Side-chain swaps in a minibinder against Paracholeplasma flavodoxin

The target is flavodoxin from Paracholeplasma: MKEKVICYSKTGNTLSVARRLSESLGISCEEVKAYVDEKKQTLVSMIEIPSLDGVSRVYFGSPVHGFQMPVATKGYLNTFESFDGIEFVLFVTHFFPFSWLGGNQTLNQIRKLITQKGGIVLEQTSINWKSRKKEETIYNLIKRHTRK

The starting minibinder is: DEEEDEEDREYREMMELFMRFREVVRPVFEEEFGEEGDDSEEEREKRFEKFFRRVMLLIVKRSEDHPPPSDYEHMKEVAKLDPKDVVKILEEN

Backbone model:
């Protein structure tokens, strides 16, 4: 089984979670990079596209932008024609205090793109960055996936 | 000096706009459902909360192809809507 942690992160919050998870799992952490026209909110180009060759499981992280999936996240997922044989564990970071607006919407959007292309989503976690429970949520995410 | 953190200011302003937009939606709720049942004040507020969440989710769905760049920018666009706009959104769904 080949596993990767892959994330898009603009301010570093999502990346910090991804790095903690990858360190605990002992697997690589790779960052999606894209050039986005911020005024139009359109993808100009992908810069770094972490490979899924031979990968059977991805721990995929994204922030929430405008209560929705970021353009860069969508761009990355859209570079692939298929996710057959790949399992996904999803997590998102958000500032808005209620996950019902933004966090859950983003997770559902990402899930839809993945499943439409044959991928399987095992789990979804919404991480409220302003919550007193932020660290507990991150800890539990990592613990659930760390094996002996 | 203290105006250092633009992120904190945007968060505060976003939450103010969110709370203000609740009051834009409230008369739409009252017109549609104001006289239903013998609800206590608490039960009526719970029903309003569910209605408001539905309105917000419909608004977000309408912009999913061209999302604003941030939650703050999205809330600024949402705050431009008036009660008639909310009614149109509900009627389309």
């Amino acid at each position: 089984m080949k596993e990767k942690v892959i994330c898009y992160s603009k301010t570093g919050n999502t990346l910090s979670v991804a790095r903690r998870l990858s360190e605990s799992l002992g697997i690589s952490c790779e960052e999606v990079k894209a050039y986005v026209d911020e005024k139009k909110q359109t993808l100009v180009s992908m810069i770094e596209i972490p490979s899924l060759d031979g990968v059977s499981r991805v721990y995929f992280g994204s922030p929430v932008h405008g209560f929705q999936m970021p353009v860069a996240t969508k761009g990355y997922l859209n570079t692939f024609e298929s996710f057959d044989g790949i399992e996904f564990v999803l997590f998102v970071t958000h500032f808005f205090p209620f996950s019902w607006l933004g966090g859950n919407q983003t997770l559902n959007q990402i899930r839809k793109l993945i499943t439409q292309k044959g991928g399987i989503v095992l789990e979804q976690t919404s991480i409220n960055w302003k919550s007193r429970k932020k660290e507990e949520t991150i800890y539990n995410l990592i613990k659930r996936h760390t094996r002996k | 000096d203290e105006e250092e953190d633009e992120e904190d200011r945007e968060y505060r302003e976003m939450m103010e706009l969110f709370m203000r937009f609740r009051e834009v939606v409230r008369p739409v709720f009252e017109e549609e459902f104001g006289e239903e049942g013998d609800d206590s004040e608490e039960e009526r507020e719970k029903r309003f909360e569910k209605f408001f969440r539905r309105v917000m989710l419909l608004i977000v769905k309408r912009s999913e192809d061209h999302p604003p760049p941030s939650d703050y920018e999205h809330m600024k666009e949402v705050a431009k809507l008036d009660p008639k706009d909310v009614v149109k959104i509900l009627e389309e769904n």

Every structure and every effect on binding described here is computed, with nothing measured by experiment.

The first variant makes the binder swaps F18L and S63A, and is predicted to bind far worse than the starting design, which remains the running best. In helix 1, F18 lies against the target's aromatic F96, F98 and W100, while S63 in helix 2 hydrogen-bonds to target Q68. Leucine lacks the ring and alanine the hydroxyl. Either loss could matter, and the variant has no reliable pose to distinguish them.

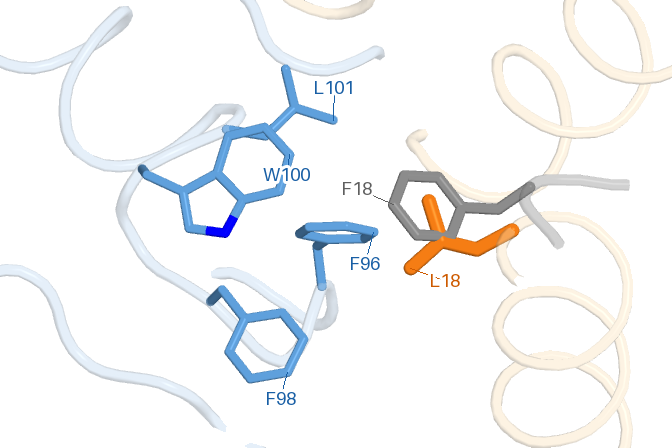
Binder swap F18L, with the old side chain gray, the new one orange, and target F96, F98, W100 and L101 blue. Throughout, dashed lines are the polar contacts of just the one model drawn; the discussion ignores those that don't recur across predictions.

Pairing F18V with V60F is strongly disfavored by the calculation. The binding position becomes uncertain. Valine probably cannot span the aromatic patch that F18 covers, while phenylalanine may crowd the spot where V60, in helix 2, meets target F67, Q68 and Q105.

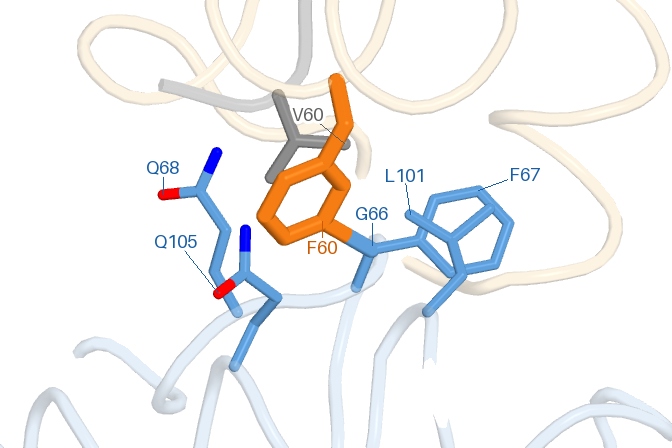
Binder swap V60F beside target F67, Q68, L101 and Q105.

With M15Y, R53K and P69M, predicted affinity decreases. M15 in helix 1 touches target F96 and P97, but tyrosine keeps only P97. Lysine preserves the contact of helix 2 residue R53 with target W100. In the binder's loop, P69 rests on target Q41, whereas methionine only grazes target H65 and G66. Binder M75 gains target F96, but V60, P67 and H74 each lose some packing, suggesting a looser fit.

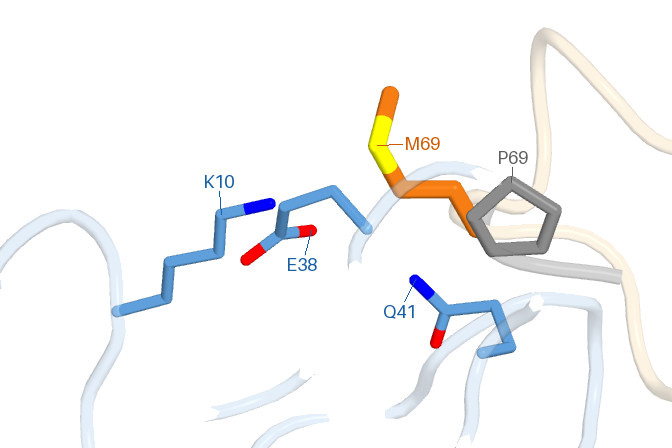
Binder swap P69M with target K10, E38 and Q41.

The variant carrying F18M and R53H is predicted to bind much worse. Both original residues lean on target W100, and without them no dependable pose emerges. Methionine, like leucine and valine, is hydrophobic but has no flat face. Position 18 may therefore need a ring, although each of these swaps has a companion that could share the blame.

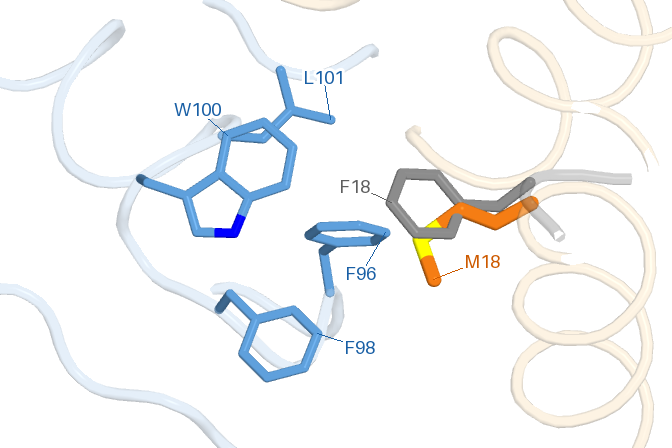
Binder swap F18M beside target F96, F98 and W100.

Together, E7V, M56A and D71M are predicted to impair binding severely. In the running best, E7 in helix 1 touches target F95, M56 in helix 2 covers target W100 and L101, and D71 in helix 3 hydrogen-bonds to the backbone of target G66 and F67. The variant cannot be placed with confidence, plausibly because alanine gives up hydrophobic surface and methionine cannot stand in for a carboxylate.

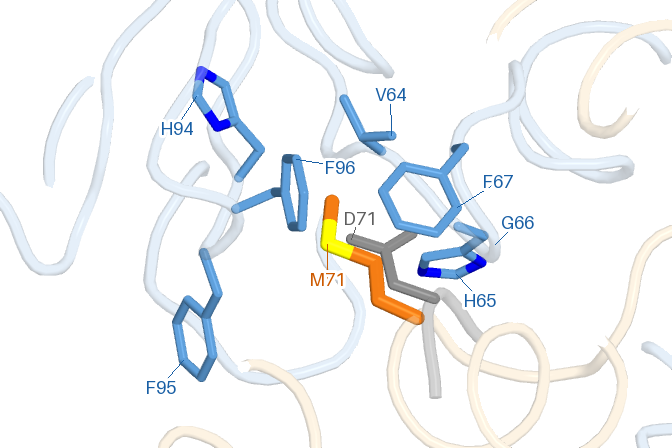
Binder swap D71M near target G66, F67, F95 and F96.

Predicted affinity falls steeply with R53W and P68T. R53 lies along target W100, while P68 in the loop only brushes target Q41, H65 and G66. The new contacts are uncertain, but a bulky indole may fit poorly where flexible arginine sits, and losing proline may slacken the loop.

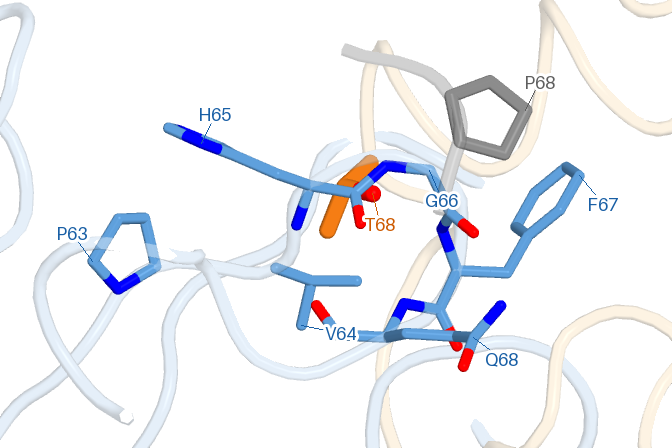
Binder swap P68T, overlaid on the earlier design's pose, near target H65, G66 and F67.

The calculation disfavors Y11M combined with S63G. Methionine in helix 1 retains the tyrosine's target partners, F95, P97 and K130, and glycine still hydrogen-bonds to target Q68, now through backbone. Binder E7 gains a salt bridge to target K130, while V60 loses target Q105. These modest changes do not clearly explain the result.

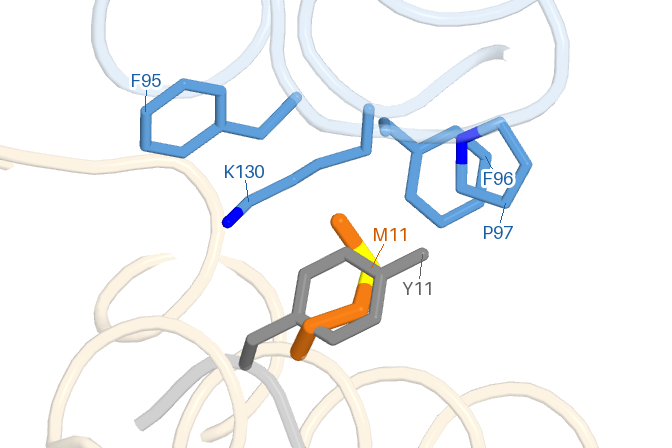
Binder swap Y11M beside target F95, P97 and K130.

A variant joining Y11M to E64R and D71E is predicted to bind worse. Here M11 keeps only target P97, and loop position 64 remains at the fringe of target Q68 and Q109. Glutamate at 71, one carbon longer than aspartate, bonds to the backbone of target F95 and F96 instead of G66 and F67. This suggests that reach matters as well as charge, though reduced packing at position 11 may also contribute.

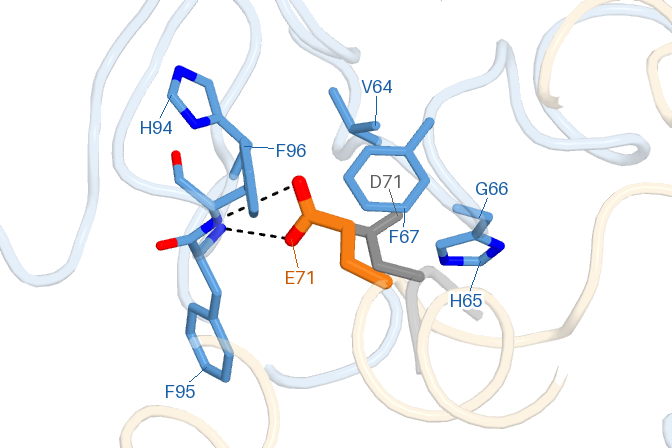
Binder swap D71E with target G66, F67, F95 and F96.

Swapping in S70N and D71V sharply decreases predicted affinity. Loop residue S70 scarcely meets target H65 and G66, so the likelier cause is valine, whose side chain cannot accept hydrogen bonds from the target backbone. No trustworthy pose is available to confirm this.

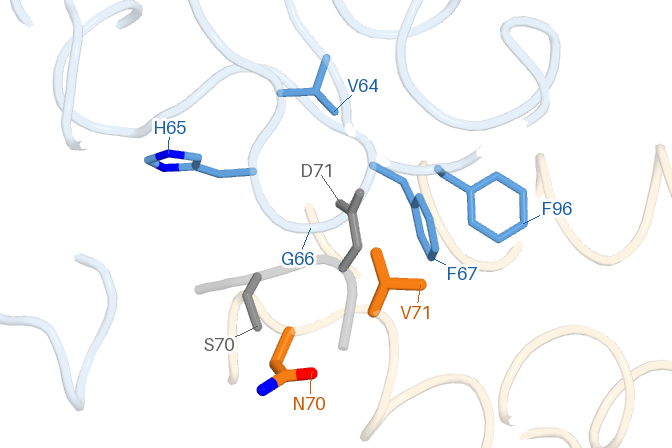
Binder swaps D71V and S70N, overlaid on the earlier design's pose, near target H65, G66 and F67.

E7A, S63H and H74T leave predicted affinity about unchanged, and the starting design is still the running best. Alanine loses target F95, and H63 only skims target Q68. In helix 3, threonine keeps H74's contact with target F67 but drops its hydrogen bond to the G66 backbone. Binder V60 trades target Q68 and Q105 for L101. The lost contacts appear dispensable, or else are offset by this repacking.

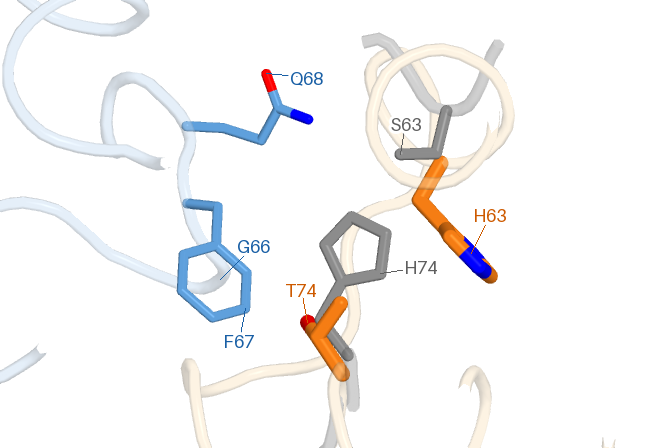
Binder swaps H74T and S63H beside target G66, F67 and Q68.

Y11A with L57F is heavily disfavored by the calculation. Alanine is probably too short to reach Y11's target partners F95, P97 and K130, and phenylalanine may be too large where L57, in helix 2, meets target W100. With no settled pose, both explanations stay open.

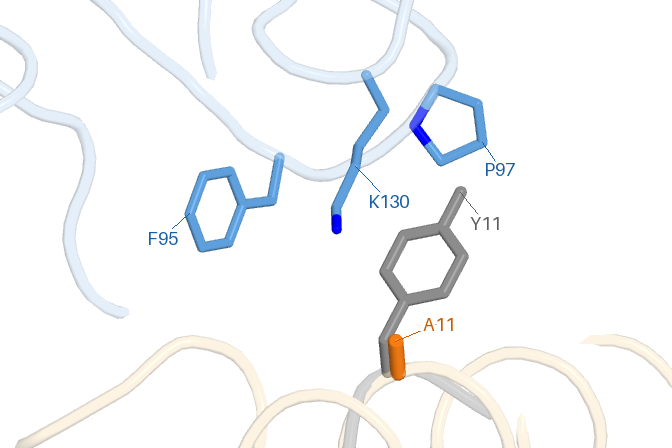
Binder swap Y11A, overlaid on the earlier design's pose, with target F95, P97 and K130.

L57I with P68F is predicted to improve binding, and this variant becomes the running best. Isoleucine still touches target W100, and F68, like the proline, only brushes target Q41, H65 and G66. Binder V60 shifts its packing from target Q68 and Q105 to L101, P67 gains target Q41, and Y11 loses target P97. The binder may sit a little differently, but the contacts neither explain the gain clearly nor assign it to one swap.

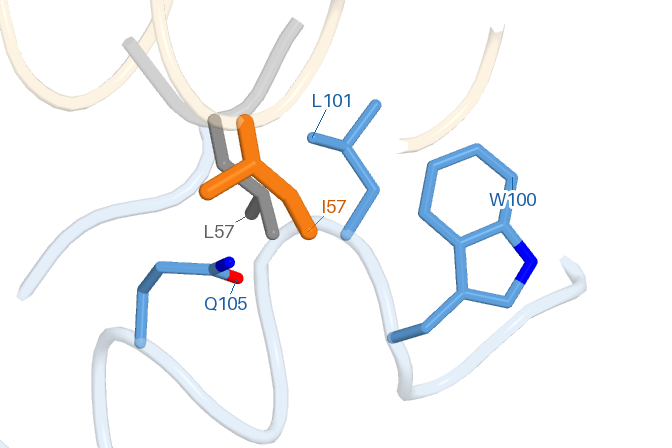
Binder swap L57I near target W100, L101 and Q105.

Added to this running best, R53V and E91K are predicted to impair binding greatly. No convincing pose remains. E91 in helix 4 has no stable target contact, so suspicion falls on short, branched valine replacing the long arginine against target W100. An effect of the charge reversal at 91 cannot be excluded.

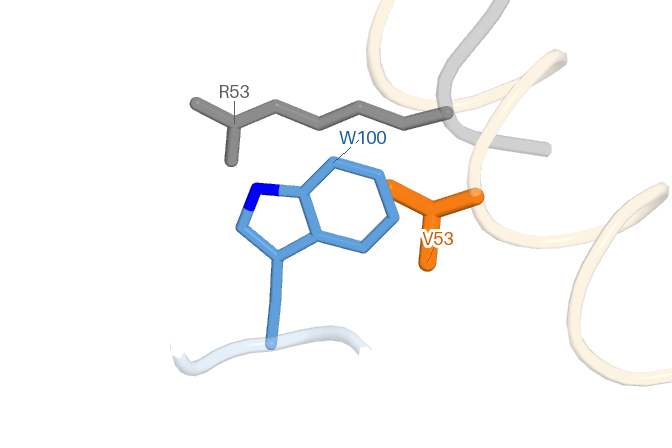
Binder swap R53V beside target W100.

The combination of R53K, V60L and P69M is predicted to bind far worse, leaving the running best in place. V60 nestles against target F67 and L101, with R53 on target W100 and P69 on target Q41. R53K and P69M still allow a defined pose in the earlier variant with M15Y, but here there is none. As with V60F, extra bulk at 60 is a plausible cause, although the two backgrounds differ.

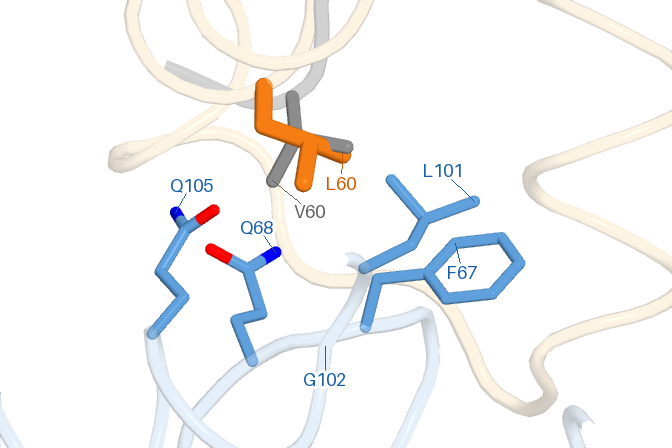
Binder swap V60L among target F67, Q68, L101 and Q105.

With E3D, E7F and S63H, predicted affinity increases, and all three swaps enter the running best. Position 3 in helix 1 has no lasting target contact before or after. F7 meets target F95 as glutamate does, but offers one aromatic ring to another, and H63 maintains a backbone hydrogen bond to target Q68. Binder F52 gains contact with target W100 as I57 loses it, and D8 gives up its salt bridge to target K130. Aromatic pairing is an attractive explanation, though no variant isolates it.

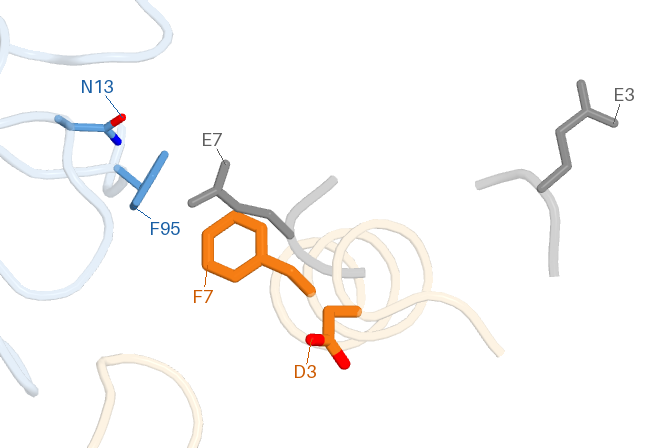
Binder swaps E7F and E3D with target N13 and F95.

The best design overall carries E3D, E7F, L57I, S63H and P68F. It is predicted to bind far better than the start, with a confidently modelled interface.

Its sequence is: DEDEDEFDREYREMMELFMRFREVVRPVFEEEFGEEGDDSEEEREKRFEKFFRRVMILIVKRHEDHPFPSDYEHMKEVAKLDPKDVVKILEEN

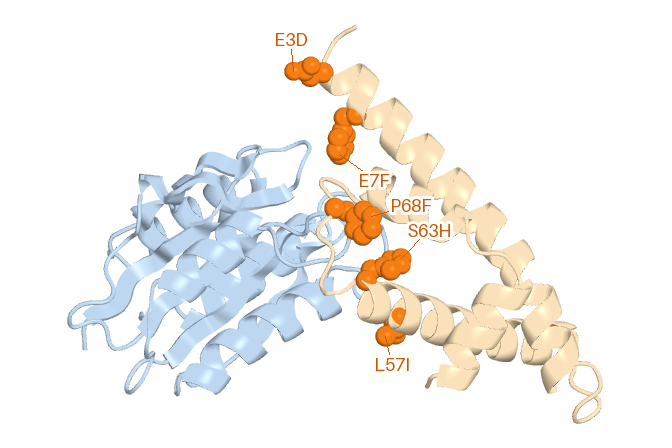
The final complex, with the target pale blue, the binder pale orange and side chains that differ from the start as orange spheres.

The predictions favor a binder that covers the target's hydrophobic loop, from F95 to L101, with rings and long side chains. In helix 1, F7 and Y11 meet target F95, M14 and M15 cover target F96, and F18 spans target F96, F98 and W100. Helix 2 brings F52, R53 and M56 against target W100. Around target F67, the favored arrangement is a compact valine at binder position 60, packing from H74 and M75, and a short aspartate at 71 that bonds to the target's G66 and F67 backbone. Isoleucine at 57 and phenylalanine at 68 are favored as a pair, while the binder's D8 salt bridge and H74 hydrogen bond seem less important.

Because the swaps come in groups, the cautions are inferences. The predictions argue against removing the binder's rings at 11 and 18, enlarging V60, or replacing R53 or D71, even with side chains of the same charge.